Shaping a nanobody against a bacterial nucleoid-associated protein

How can a binder cover nonpolar side chains and a small alanine-glycine patch while accommodating the mostly acidic residues around them? That is the problem posed by this site on nucleoid-associated protein GDI3467/Gdia_2910 from Gluconacetobacter diazotrophicus. All structures and outcomes here are computed predictions, untested by experiment.

Target sequence: MKNLAGLMKQATQMQARMEEMQSKLEGMTIEGSAGAGMVHVTLNGKGDMKAVKIDPKLADPAEMEMLQDLIVAACADARKLLDERASEEMKKVTGGMNLPAGLKFPF

Starting nanobody: QLQLVESGGGLVQAGGSMRLSCAASGFTSIRFVGWHRQAPGKQRELVAKIFKDDTDYDDSVKGRFTISRDNTKNTVYLQMNSLKVEDTAVYYCAALERGKGPIKDYWGQGTQVTVSS

Predicted complex (target, then binder):
């Protein structure tokens, strides 16, 4: 069954490429920001927060609510950029196919 | 609806001056506003920001650019003096609005600034 053997070989190659992509993503850093650069958040490819950079002008009790809002916004921005980067890497692995419903990136 | 509209861009010779405006429509309160720029093939970078009465500038424009705000017109300005070819970019204003939709930066469409030598 040459067609069956070819499909299984393609599946094995796809699995190896996905494992490589997962390793690549885990080594990535993604930076999001908010407030015209007043807060920066760095995530790794797994979505773990690795760093937060805050403009000292926000280190004031009167600005606590603004700081909280900007941290939330910067995290959301970083997550959006991570998802976009991961989607692009998945397209390289799948030859341009999007992930089927119910399948998720390893991260 | 929240909207930021930049204006005042165009062509200018090196050493010249130009003033950009950013009109903020639908904003009830602007706590933070900034100007960014993006040159072809480069990432968008912060140029100047105003937070309350404090201003801050990127080192590349310090002493040449001045950011200001007119609260009665809900408008932010960027005065650009001693322009250099390196200042050529699309200039964007950004602002944070709280209490009207998602907490995020809102961005204008940009205005082109071209500095010729």
């Amino acid at each position: 069954m040459k067609n069956l053997a070819g499909l299984m070989k393609q599946a094995t190659q796809m699995q190896a490429r996905m494992e490589e992509m997962q390793s690549k993503l885990e080594g990535m850093t993604i930076e999001g920001s908010a407030g015209a650069g007043m807060v920066h958040v760095t995530l790794n490819g797994k979505g773990d927060m690795k760093a937060v950079k805050i403009d000292p002008k926000l280190a004031d009790p009167a600005e606590m609510e603004m700081l909280q809002d900007l941290i939330v916004a910067a995290c959301a921005d970083a997550r959006k950029l991570l998802d976009e980067r991961a989607s692009e890497e998945m397209k390289k692995v799948t030859g341009g196919m999007n992930l089927p419903a119910g399948l998720k990136f390893p991260f | 609806q929240l909207q930021l509209v930049e204006s005042g861009g165009g062509l200018v010779q090196a050493g010249g001056s130009m003033r950009l405006s950013c009109a903020a429509s639908g904003f009830t309160s602007i706590r933070f506003v900034g100007w960014h720029r993006q040159a072809p093939g480069k990432q968008r970078e912060l140029v100047a920001k105003i937070f309350k009465d404090d201003t801050d500038y990127d080192d590349s424009v310090k002493g040449r650019f001045t950011i200001s705000r007119d609260n009665t017109k809900n408008t932010v300005y960027l005065q650009m003096n001693s322009l250099k070819v390196e200042d050529t970019a699309v200039y964007y204003c950004a602002a944070l609005e709280r209490g009207k939709g998602p907490i995020k930066d809102y961005w204008g469409q940009g205005t082109q600034v071209t500095v010729s030598s």

Numbering is sequential along each chain, and CDR1 to CDR3 are the nanobody's binding loops. Each variant is compared with the baseline, the best design so far, and its substitutions are carried forward only if it does better.

F51Y adds a hydroxyl to Phe51 in CDR2, which rests against target Met38, Lys57, Leu58 and Glu63. Could this cost the binder some of its predicted grip?

Prediction: No, the grip stays about the same. Tyr51 hydrogen-bonds to target Glu63 and touches Leu58 and Met66, but binder Arg31 and Asp56 lose their salt bridges, perhaps cancelling the gain.

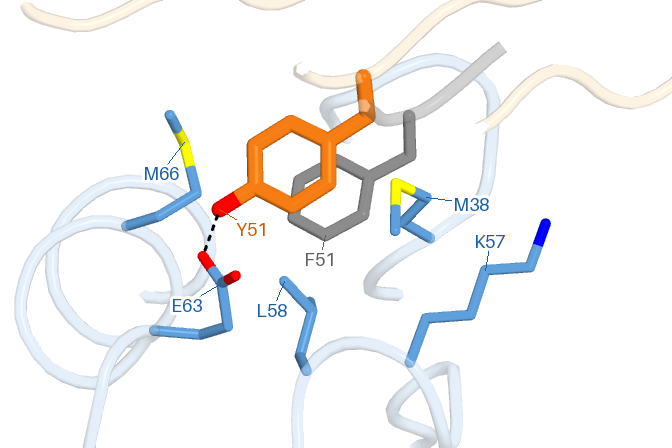
F51Y, with the old side chain gray, the new one orange, and target Met38, Lys57, Leu58, Glu63 and Met66 blue. The close-ups each come from a single predicted structure, whose polar contacts are dashed; the text counts only contacts that most of the models share.

G34P changes a CDR1 glycine that grazes target Ala36, while K49Y replaces a CDR2 lysine that touches target Met38 and pairs with Asp55. Is this variant expected to bind more tightly or more loosely?

Prediction: More loosely. No reliable pose emerges. Proline may distort the backbone, or tyrosine may crowd the interface, but their effects cannot be separated.

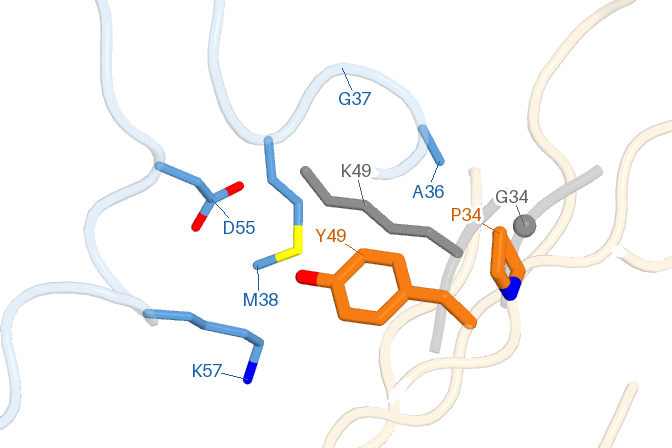
K49Y and G34P with target Ala36, Gly37, Met38, Asp55 and Lys57.

K49H replaces the same lysine, and T55E changes a CDR2 threonine that brushes target Lys57. How does modelled recognition change?

Prediction: It is essentially unchanged. The binder shifts, His49 only skims target Lys57, and binder Glu55 finds no steady partner. The lost salt bridge to target Asp55 appears dispensable, possibly because binder Lys52 gains one to target Asp60.

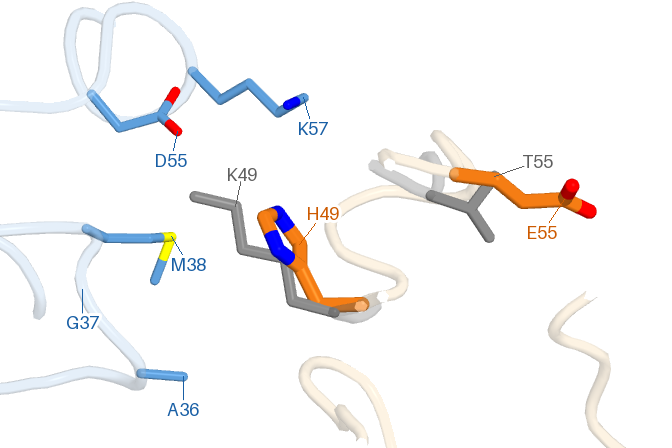
K49H and T55E with target Ala36, Gly37, Met38, Asp55 and Lys57.

K49W puts tryptophan in place of that lysine beside target Met38 and Asp55. What does it do to predicted affinity?

Prediction: It reduces it, and the binder cannot be placed with confidence. Since the histidine variant is tolerated, excess bulk is a likelier cause than lost charge.

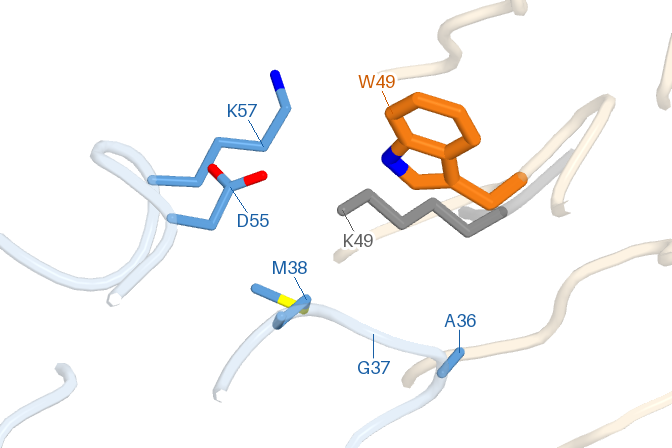
K49W with target Ala36, Gly37, Met38, Asp55 and Lys57.

F32Y adds a hydroxyl to a CDR1 ring lying against target Met38. If built, would this variant be expected to beat the baseline?

Prediction: Most likely, yes, and it becomes the baseline. Tyr32 keeps target Met38 and reaches Ala36, while binder Leu96 gains target Gly35 and binder Leu46 loses target Ala36. A closer fit of the loops over this patch may explain the gain.

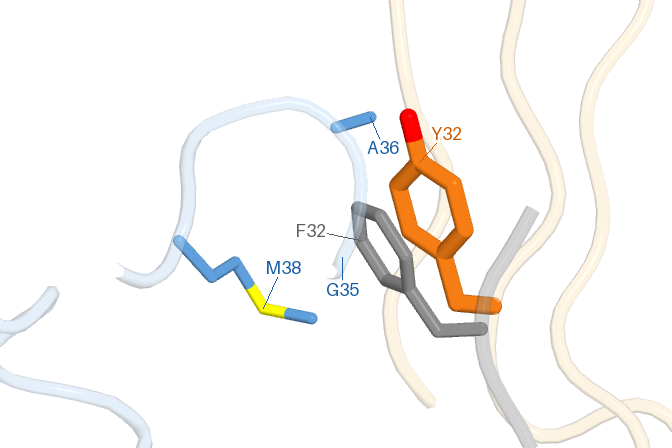
F32Y with target Gly35, Ala36 and Met38.

F51Y returns alongside L96F in CDR3. Phe51 now touches target Met38, Lys57, Leu58 and Met66, while binder Leu96 touches target Gly35 and Leu70. How does predicted affinity change?

Prediction: It rises sharply, and both substitutions are kept. Tyr51 hydrogen-bonds to target Glu63, and Phe96 spans target Gly35, Met38, Met66 and Leu70. The larger ring plausibly fills nonpolar space, but L96F is not tested alone, so the gain belongs to the pair.

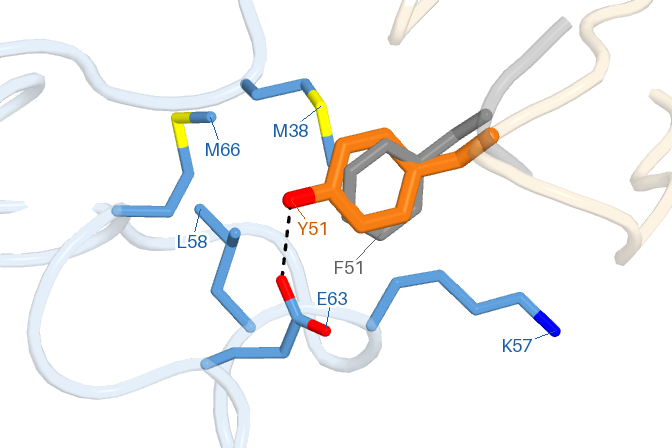
F51Y with target Met38, Lys57, Leu58, Glu63 and Met66.

G101R replaces a CDR3 glycine that has no lasting target contact. Could it loosen the predicted grip?

Prediction: No, the grip tightens slightly, and the substitution stays. Arg101 forms a salt bridge with target Asp69, a sensible match for an acidic helix. Binder Arg31 loses its bridge to target Glu63, which may limit the benefit.

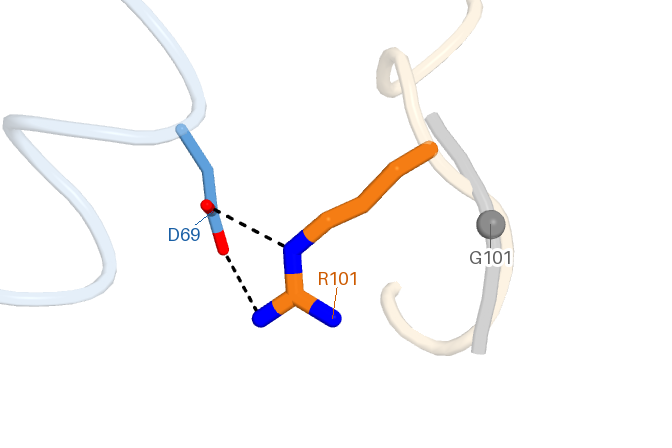
G101R with target Asp69.

T55Q lengthens a CDR2 residue that now makes no steady contact with the target. Is modelled binding tighter or looser?

Prediction: Neither; it is about the same. Gln55 also finds no partner, which probably explains why this polar exchange matters little.

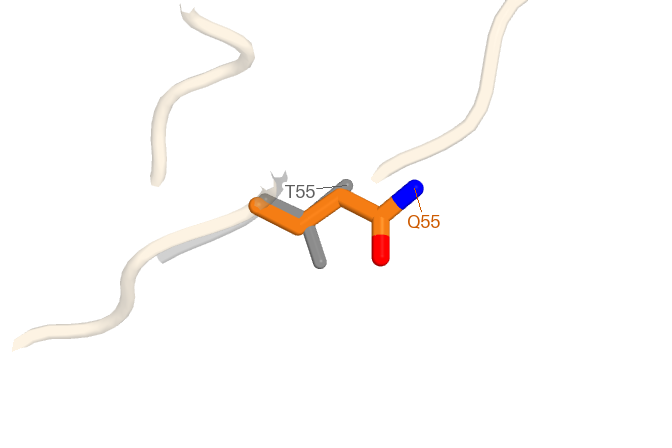
T55Q, with no target residue close enough to draw.

V33M changes a CDR1 valine with no consistent target contact. How does it alter predicted recognition?

Prediction: Recognition improves, and this variant becomes the baseline. Met33 does not engage the target either, but binder Arg31 regains target Glu63 and Met66, and binder Tyr32 regains target Ala36. Other contacts disappear, so a repositioned loop is only a tentative explanation.

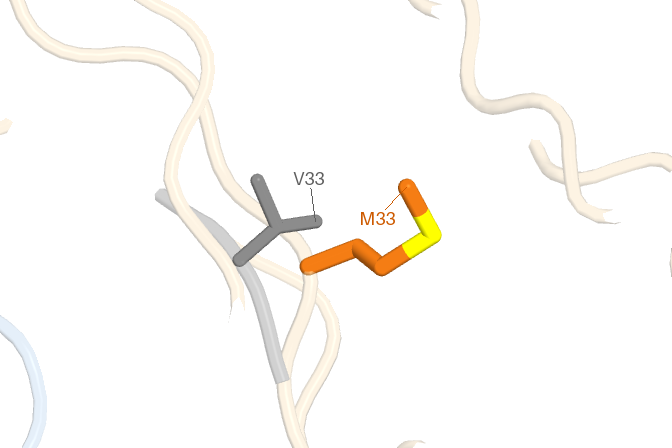
V33M, with no target residue within drawing range.

Y51G removes the ring that touches target Met38 and Leu58 and hydrogen-bonds to Glu63. With it, R98F replaces a CDR3 arginine that grazes target Met66. What happens to computed affinity?

Prediction: It falls steeply, with no dependable pose. Losing the tyrosine's packing is a plausible cause, although R98F may contribute.

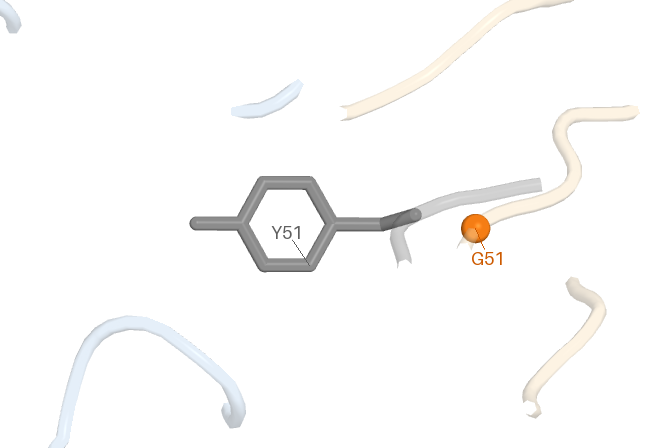
Y51G, with the old binder laid onto the new pose and no target residue close enough to draw.

Y51K exchanges that same ring, against target Met38, Leu58 and Glu63, for lysine. Would this variant be expected to outdo the baseline?

Prediction: Probably not; it falls far short and has no reliable placement. Lysine could in principle pair with target Glu63, but a flexible charged chain apparently cannot replace a broad aromatic surface.

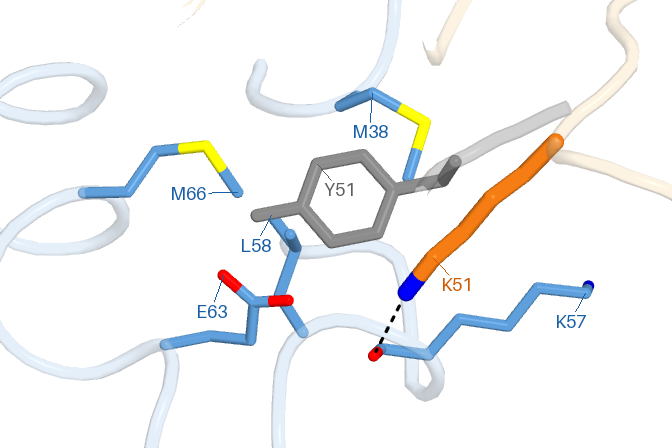
Y51K with target Met38, Lys57, Leu58, Glu63 and Met66.

K52G removes a CDR2 side chain that forms a salt bridge with target Glu63. How does predicted affinity respond?

Prediction: It holds roughly steady. Gly52 makes no stable contact, and binder Arg101 loses a bridge to target Glu65. The lysine may be redundant because binder Arg31 and Tyr51 also engage target Glu63.

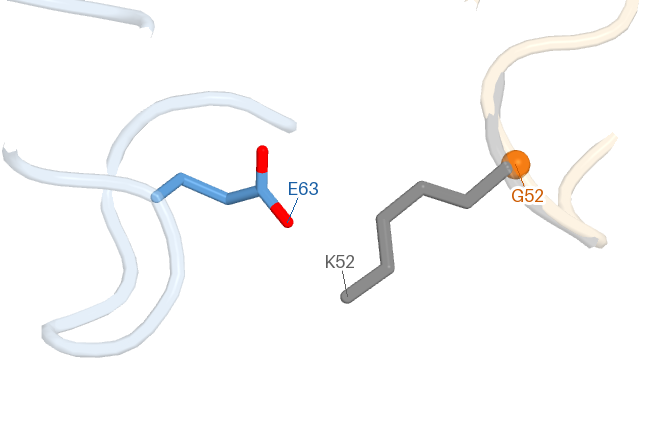
K52G with target Glu63.

D54N neutralizes a CDR2 aspartate lying against target Lys57. Could this weaken the modelled grip?

Prediction: No, it stays much as before. Asn54 keeps the contact, and binder Asp56 gains a salt bridge to target Lys57, suggesting that position 54 need not be charged.

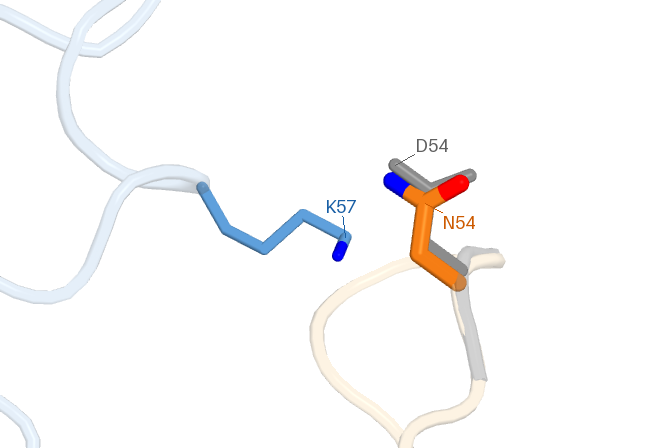
D54N with target Lys57.

R31L replaces the CDR1 arginine that pairs with target Glu63 and touches Met66, while Y51G removes the ring against target Met38, Leu58 and Glu63. Is predicted binding tighter or looser?

Prediction: Much looser. Leu31 keeps target Met66, but binder Gly51 has no steady contact, and the pose shifts, drawing in framework residues Gln43 and Arg44. The result fits a need for the ring at 51, though the share due to R31L is unknown.

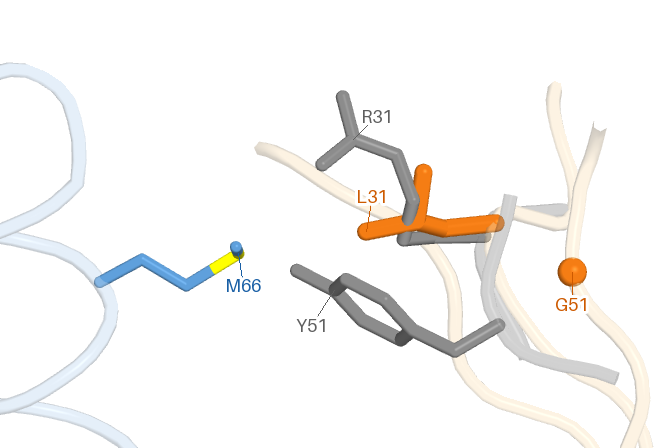
Y51G and R31L with target Met66, the old binder laid onto the new pose.

D54E lengthens the aspartate beside target Lys57, and I103K replaces a CDR3 isoleucine touching target Asp69 and Leu70. How does computed recognition change?

Prediction: Hardly at all. Glu54 forms a salt bridge with target Lys57, and Lys103 with target Asp69, while binder Phe96 loses target Leu70. That loss and the cost of stripping water from charges may offset the new pairs.

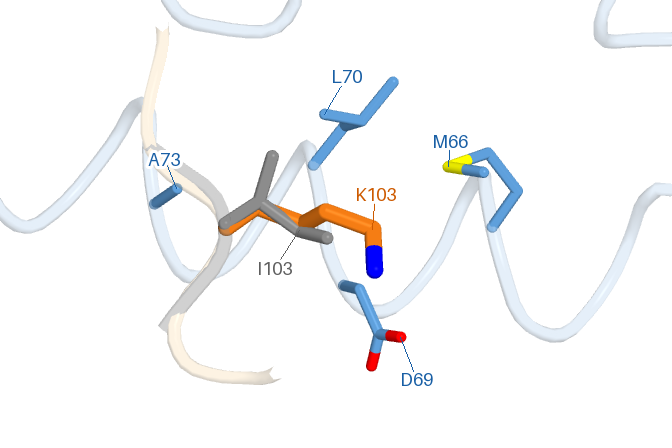
I103K with target Met66, Asp69, Leu70 and Ala73.

D105F replaces a CDR3 aspartate that sits against target Ala34 and Gly35 and hydrogen-bonds to the backbone of Gly35 and Ala36. What does it do to predicted affinity?

Prediction: It reduces it greatly, leaving no trustworthy pose. A phenylalanine side chain cannot make those hydrogen bonds and is probably too bulky so near the target backbone.

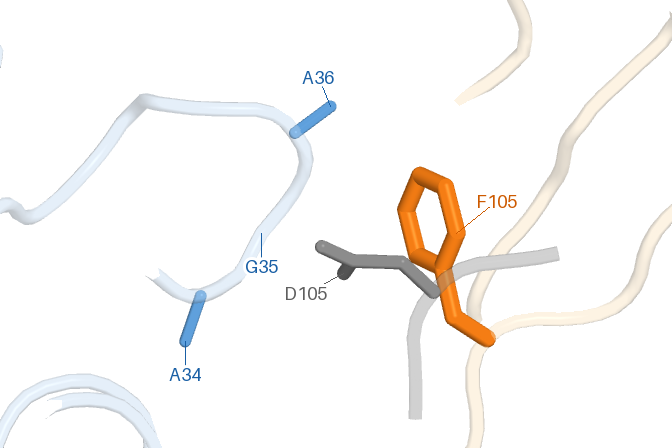
D105F with target Ala34, Gly35 and Ala36.

The best design overall carries F32Y, V33M, F51Y, L96F and G101R. It is predicted to bind far better than the starting nanobody, with moderate confidence in its modelled interface.

Final sequence: QLQLVESGGGLVQAGGSMRLSCAASGFTSIRYMGWHRQAPGKQRELVAKIYKDDTDYDDSVKGRFTISRDNTKNTVYLQMNSLKVEDTAVYYCAAFERGKRPIKDYWGQGTQVTVSS

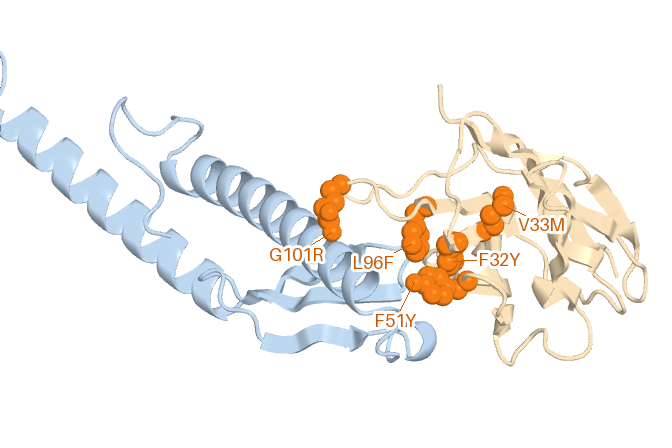
The final complex, with the target pale blue, the binder pale orange and the side chains that differ from the start as orange spheres.

For this target, the predictions favor an aromatic core with polar edges. Binder Tyr32 covers target Ala36 and Met38, binder Tyr51 meets target Met38 and Leu58 while hydrogen-bonding to Glu63, and binder Phe96 spans target Gly35, Met38, Met66 and Leu70. Around them, the predictions favor a small hydrogen-bond acceptor, aspartate, at binder position 105, a methionine at 33 that seems to act indirectly, and, more modestly, an arginine at 101 facing target Glu65 and Asp69.

The changes tried at binder positions 52, 54, 55 and 103 make little predicted difference, even when they add salt bridges. The predictions argue against losing the ring at 51, placing a large aromatic at 49, or trading the backbone hydrogen bonds of Asp105 for hydrophobic bulk.